Side-chain edits in a minibinder for a Streptomyces CdiI immunity protein

The target is a CdiI immunity protein domain-containing protein from Streptomyces.

Target sequence: MARIEHFRNFFRVHLDLERGYENTGELRPTLLSFSDSYVKLIREGFEQIMADDAFGPDEYERLTDIEFPDRETLHTYLRDMYDYLFNGAPEQPMPPGY

Starting minibinder, 84 residues: GLLRTYTLGGVTVRMIEPENGNPFVVASVPEAEADAFAEKLAARARADNPDKRLTVYPHIALDDNGDVDKVVTYVFVFIRPRNQ

Folding the sequences together gives this model.
Amino acid sequence: MARIEHFRNFFRVHLDLERGYENTGELRPTLLSFSDSYVKLIREGFEQIMADDAFGPDEYERLTDIEFPDRETLHTYLRDMYDYLFNGAPEQPMPPGY
Amino acid sequence: GLLRTYTLGGVTVRMIEPENGNPFVVASVPEAEADAFAEKLAARARADNPDKRLTVYPHIALDDNGDVDKVVTYVFVFIRPRNQ
Repeated sequence: MARIEHFRNFFRVHLDLERGYENTGELRPTLLSFSDSYVKLIREGFEQIMADDAFGPDEYERLTDIEFPDRETLHTYLRDMYDYLFNGAPEQPMPPGY
Repeated sequence: GLLRTYTLGGVTVRMIEPENGNPFVVASVPEAEADAFAEKLAARARADNPDKRLTVYPHIALDDNGDVDKVVTYVFVFIRPRNQ
């Protein structure tokens, strides 16, 4: 399975509309229970898409069924999620409509 | 953190009790074995937690070597209060 497909699968499984926000607080400990190499792949994937000006709301909606109003709002959310998952921020950020 | 481990059908199962959030059990198995193992793990978690709501799902992830072509399936059982 290609590296990008592992990253895309993370969003489909853990951050989709139906599942991602049902039990806030579970995501970070869940992610950290995977292997170190998987965690690194996910970390690097976040870093790549946060720097990718072409990644936007349409692609994110295809992965998660969650609609963002614009790229700026999406990328702010992705940076906040990165900080929650990897930089010790205490609370999982919520997408629009939560 | 890691609360304890146990063996189920030759597979090491980890029980995680996070500081925030519900406890869960997790193990990794080859993809071909994942459905059968998930049934065993869910049955064990039900027996250990008869009054809880369980959510079971598999998740394909890299094995410990980092080779993107070598995957295992992580099987999670989340142990949640009845009213969630």

All structures and outcomes here come from computational prediction, not from laboratory measurement.

Q: What happens with threonine in place of Arg80, on the binder's fifth strand?

A: The variant ranks far worse than the starting design, which is kept. Arg80 forms salt bridges with the target's Glu22 and Glu26 and rests against its Asn23. Threonine is probably too short to reach this acidic patch, although the variant cannot be placed reliably enough to read its contacts.

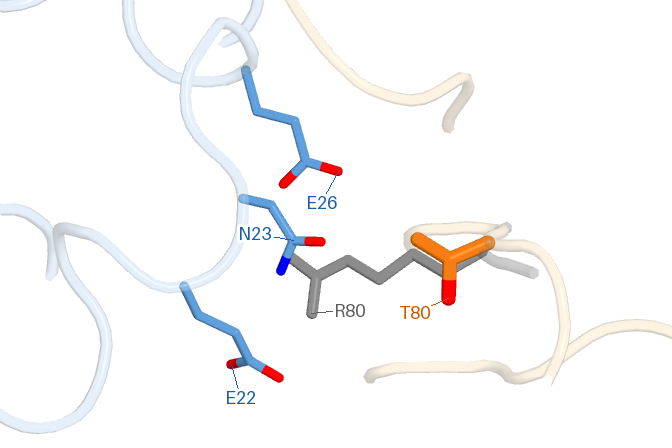
Threonine (orange) in place of Arg80 (gray), overlaid on the starting design's pose, with target Glu22, Asn23 and Glu26 in blue. The close-ups each come from a single predicted structure, whose polar contacts are dashed; only those that persist from model to model count as bonds in the text.

Q: How does the binder fare with proline in place of Leu62 on its fourth strand and tyrosine in place of Phe78 on its fifth?

A: The modelled interface improves, and both edits carry forward. Leu62 touches the target's His6 and Leu41, whereas proline meets His6 and Tyr38 and makes a backbone hydrogen bond to Ser35. Tyr78 still lies against target Glu26 and, having a hydroxyl, now hydrogen-bonds to Thr30. Binder Asn22 loses its bond to target Glu26, and binder Phe24 leaves Ser33. The new hydrogen bonds may help, but neither edit can be credited alone.

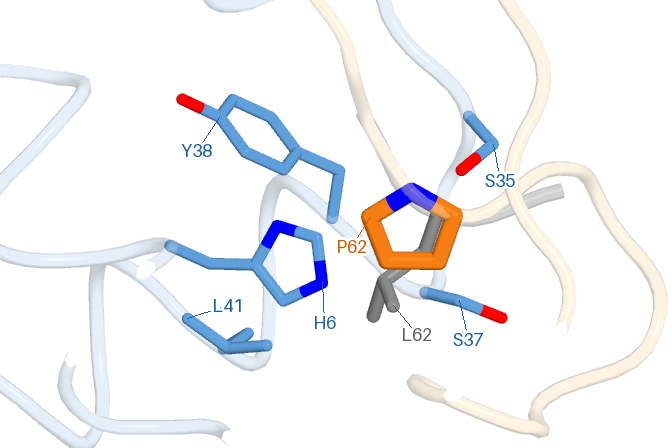
Proline in place of Leu62, with target His6, Ser35, Tyr38 and Leu41.

Q: What does lysine in place of Arg53 do on the binder's fourth strand?

A: It ranks about level with the best design so far and is not adopted. Both side chains are long and positively charged, and either forms a salt bridge with the target's Glu22.

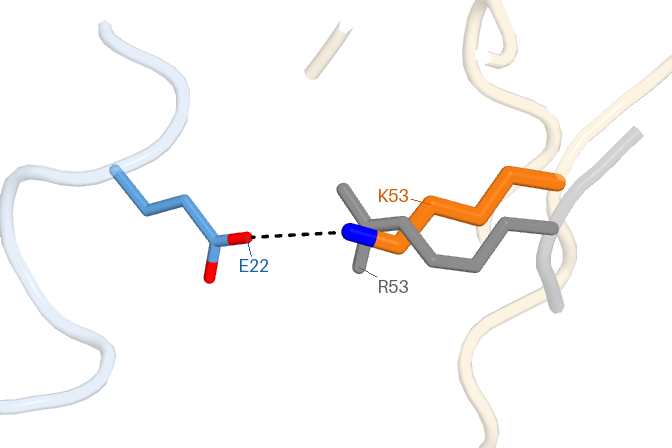
Lysine in place of Arg53, with target Glu22.

Q: And threonine in place of Arg53?

A: Again the ranking hardly moves, so arginine stays. The short, neutral threonine has no lasting contact with the target, which suggests that the salt bridge to Glu22 is dispensable. Shifts elsewhere may offset one another: binder Val68 gains contacts with target Met1 and His6, while binder Pro62 and Asp63 lose their backbone bonds to Ser35.

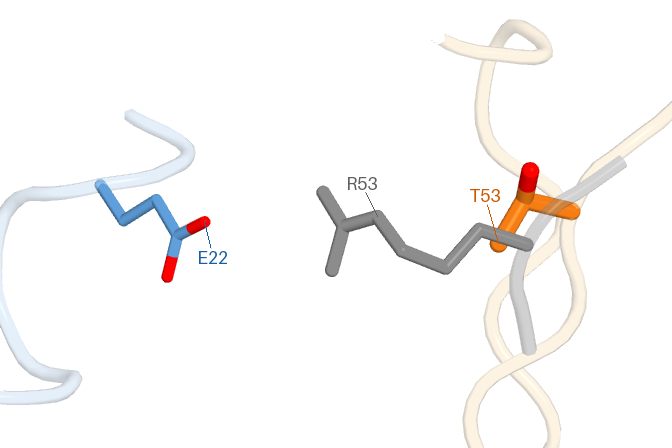
Threonine in place of Arg53, with target Glu22.

Q: What follows from alanine in place of Pro18, on the binder's second strand?

A: This variant is expected to be a stronger binder and becomes the best design so far. Proline sits against the target's Pro29, and alanine against its Glu26. The neighbouring binder residue Glu19 gains a backbone-to-backbone hydrogen bond with target Gly25 and settles against Gly25 and Arg28. Removing the proline ring plausibly frees the backbone to bring that loop closer.

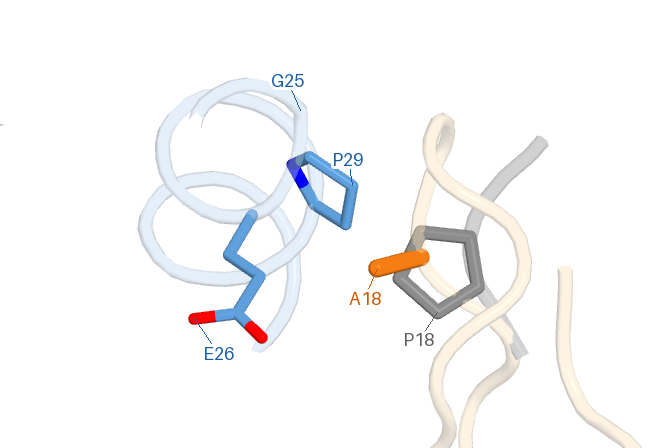
Alanine in place of Pro18, with target Gly25, Glu26 and Pro29.

Q: How does alanine in place of Phe76, on the binder's fifth strand, compare?

A: It ranks worse, and phenylalanine is retained. The ring lies against the target's Thr30 and Phe34, while alanine makes no consistent contact. Binder Ala61 also parts from Phe34. A methyl group is probably too small to cover this largely nonpolar surface.

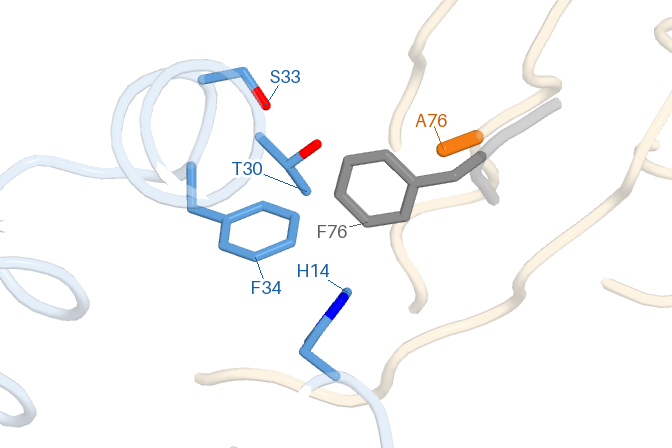
Alanine in place of Phe76, with target His14, Thr30, Ser33 and Phe34.

Q: What is the effect of leucine in place of Val68, in a binder loop?

A: The modelled interface is about as good as before, and valine stays. Both residues touch the target's Arg3 and His6 and bond to His6 through the backbone. Leucine adds a backbone hydrogen bond with target Met1, but binder Asp63 loses its bonds to Ser35 and Ser37, perhaps an even trade.

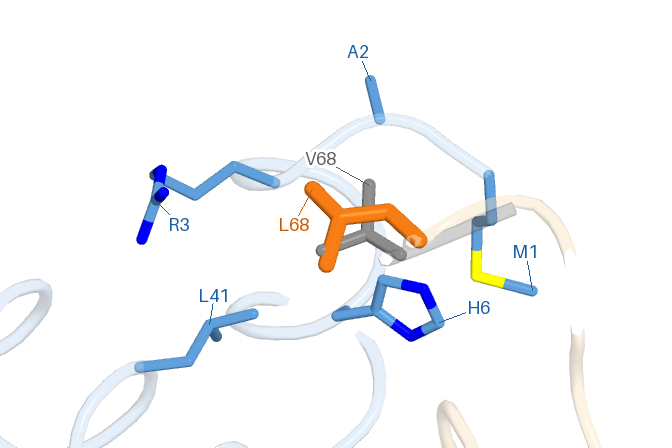
Leucine in place of Val68, with target Met1, Arg3 and His6.

Q: What about phenylalanine in place of Tyr74, on the binder's fifth strand?

A: The ranking is essentially unchanged, so tyrosine remains. Removing the hydroxyl removes a hydrogen bond to the backbone of target Ser35, but the ring still meets the target's Phe34 and now rests on Ser35 too. The hydroxyl appears to be optional.

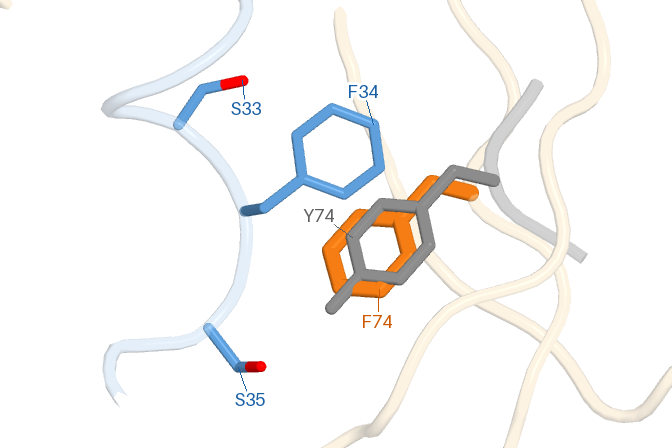
Phenylalanine in place of Tyr74, with target Ser33, Phe34 and Ser35.

Q: How does the binder fare with isoleucine in place of Tyr57, on its fourth strand?

A: It ranks better, and the edit joins the best design so far. Old and new side chains both lie against the target's Arg19, so the contacts do not explain the gain. Beta-branched residues such as isoleucine generally suit strands, but that is only a possible reason.

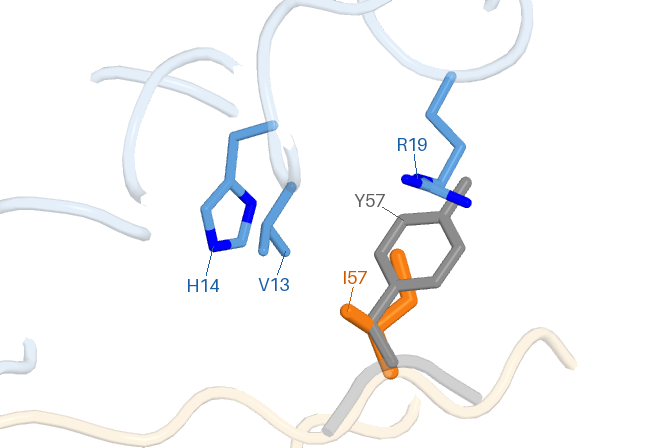
Isoleucine in place of Tyr57, with target Val13, His14 and Arg19.

Q: What happens with serine in place of Ala61, further along that strand?

A: There is no appreciable change in rank, and alanine is kept. Its methyl group touches the target's Phe34 and Tyr38, whereas the more polar serine touches only Phe34. Binder His59 picks up packing against Tyr38 and binder Gly66 bonds to target Ser37, which may compensate for this and for lost backbone bonds to Ser35.

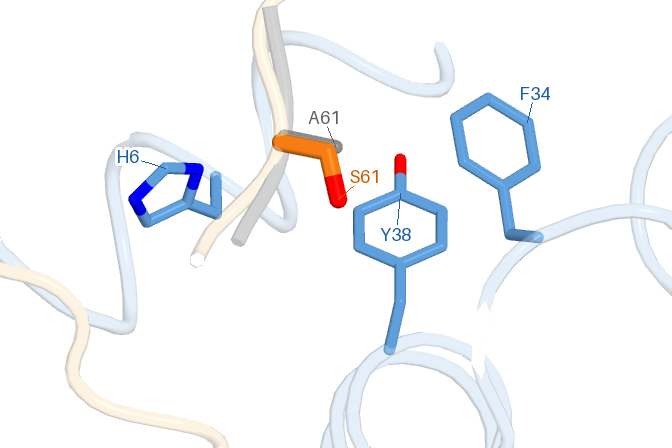
Serine in place of Ala61, with target His6, Phe34 and Tyr38.

Q: What does glycine in place of Phe76 do on the binder's fifth strand?

A: The modelled interface deteriorates, and the edit is dropped. With no side chain, glycine gives up the packing against target Thr30 and Phe34, and binder Pro62 and Asp63 lose their bonds to target Ser35. As with alanine, an uncovered nonpolar patch is the likely cause, and glycine may also loosen the strand.

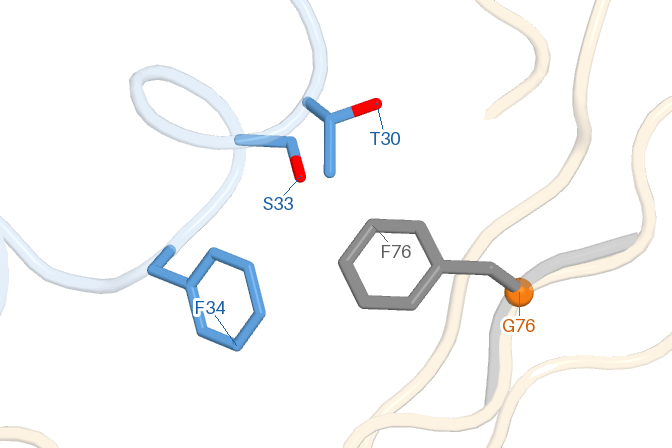
Glycine in place of Phe76, with target Thr30, Ser33 and Phe34.

Q: What comes of arginine in place of Glu19, in a binder loop, together with phenylalanine in place of Ile57?

A: The result is expected to be a far weaker binder, and neither edit is kept. Glu19 forms a salt bridge with the target's Arg28 and a hydrogen bond with its Tyr84. Arginine loses both and brings a positive charge close to Arg28, although it keeps the backbone bond to target Gly25 and reaches Pro90 and Glu91. Phe57 lies against target Val13 and His14 instead of Arg19. Charge repulsion is a plausible cause, but the effects of the two edits cannot be separated.

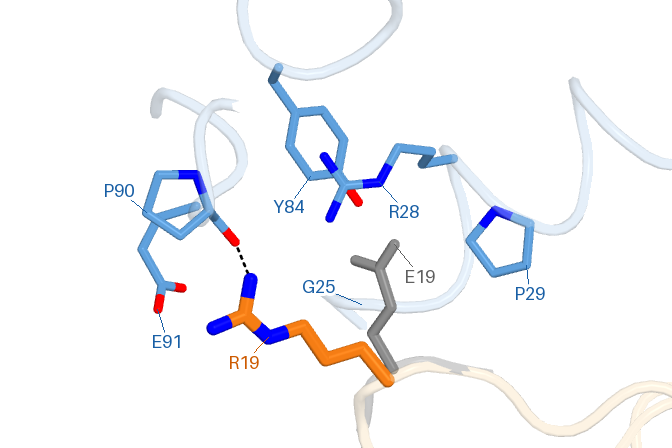
Arginine in place of Glu19, with target Gly25, Arg28, Tyr84, Pro90 and Glu91.

Q: How does the binder rank with valine in place of Phe76?

A: It is roughly on a par with the best design so far, which keeps phenylalanine. Valine loses the target's Thr30 but still reaches Phe34, as alanine and glycine do not. A medium-sized hydrophobic side chain therefore seems sufficient, perhaps helped by new contacts elsewhere, such as binder Phe24 with target Ser33.

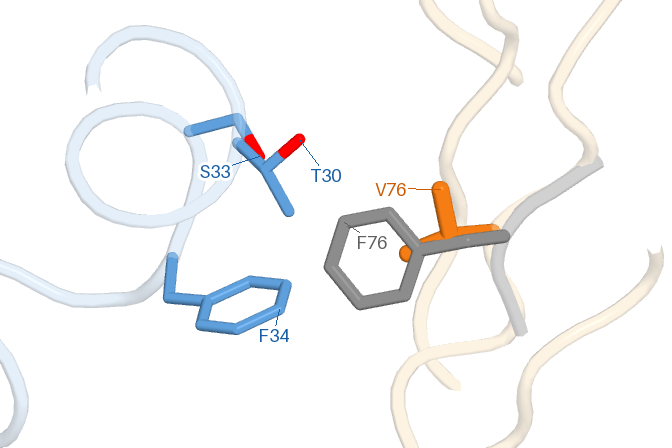
Valine in place of Phe76, with target Thr30, Ser33 and Phe34.

Q: What if the binder has tyrosine in place of Pro62 and tryptophan in place of Val68?

A: This pair ranks worse and is set aside. Tyr62 touches the target's His6, Ser37 and Tyr38 but lacks proline's backbone bond to Ser35. Trp68 meets target Arg3 and Leu41 but loses His6. Binder Asp63 and Asp69 also lose their hydrogen bonds to the target. The added bulk may displace this stretch of backbone, though either edit or both could be responsible.

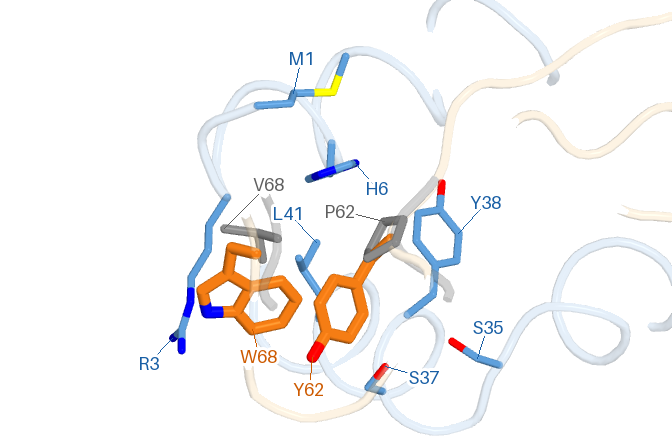
Tyrosine in place of Pro62 and tryptophan in place of Val68, with target Arg3, His6, Ser35, Tyr38 and Leu41.

Q: What is the effect of histidine in place of Arg80, on the binder's fifth strand?

A: The ranking holds about steady, and arginine stays. In the best design so far, Arg80 hydrogen-bonds to the target's Asn23 and forms a salt bridge with Glu26. Histidine touches both and hydrogen-bonds to Glu26, as binder Asn20 now does too. Set beside the threonine variant, this suggests that reaching these residues with a polar group matters more than a full positive charge.

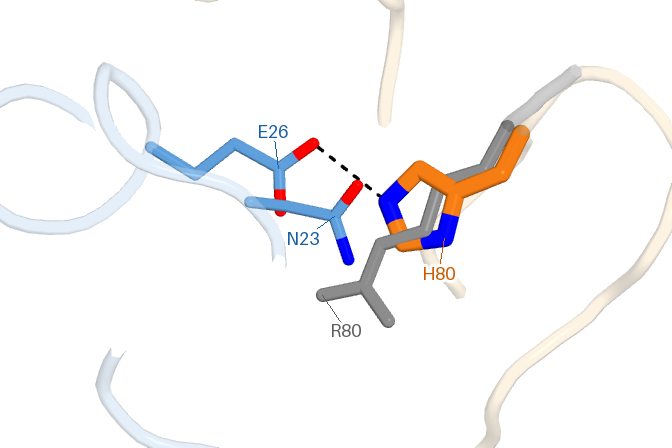
Histidine in place of Arg80, with target Asn23 and Glu26.

Q: What about glutamine in place of Asn22, on the binder's third strand?

A: Predicted binding is much the same, and the edit is not taken up. Asparagine only grazes the target's Glu26, while the longer glutamine hydrogen-bonds to its Asn23. Binder Arg80 meanwhile loses its own bond to Asn23 and gains a salt bridge with target Glu22, so the polar contacts seem merely to change partners.

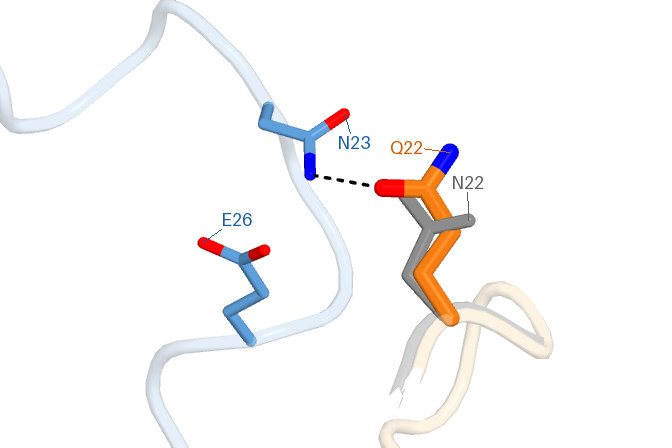
Glutamine in place of Asn22, with target Asn23 and Glu26.

Q: What follows from lysine in place of Arg14, on the binder's second strand?

A: The variant ranks about the same, and arginine is retained. Arg14 rests on the target's Ser33 and hydrogen-bonds to its backbone, whereas lysine finds no stable partner. Binder Pro62 and Asp63 also lose their bonds to target Ser35, so none of these contacts appears essential.

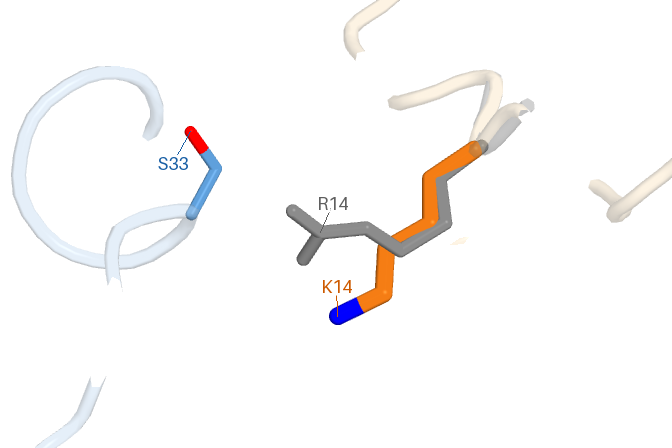
Lysine in place of Arg14, with target Ser33.

The best design overall has alanine in place of Pro18, isoleucine in place of Tyr57, proline in place of Leu62 and tyrosine in place of Phe78. It ranks far better than the start, and its interface is predicted with confidence.

Final sequence: GLLRTYTLGGVTVRMIEAENGNPFVVASVPEAEADAFAEKLAARARADNPDKRLTVIPHIAPDDNGDVDKVVTYVFVYIRPRNQ

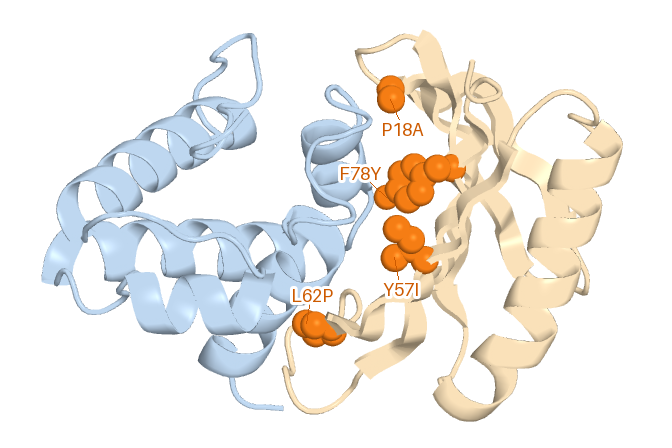
The final complex, with the target pale blue, the binder pale orange and the side chains that differ from the start as orange spheres.

The predictions favor a binder that covers the target's Phe34 and Tyr38, here using His59, Ala61, Pro62, Tyr74 and Phe76. Binder position 76 needs a hydrophobic side chain that reaches Phe34: phenylalanine or valine serves, while alanine and glycine fall short. Alanine is preferred to proline at position 18, and isoleucine to tyrosine at 57. Pro62 and Tyr78 are favored as a pair.

Around this core, the predictions favor arginine or histidine at binder position 80, reaching the target's Asn23 and Glu26, and disfavor threonine there. Binder positions 14, 22 and 53 tolerate the polar replacements tried. On the less certain evidence of paired edits, they also favor keeping Glu19 opposite the target's Arg28, avoiding a positive charge there, and avoiding bulky aromatic residues at binder positions 62 and 68 together.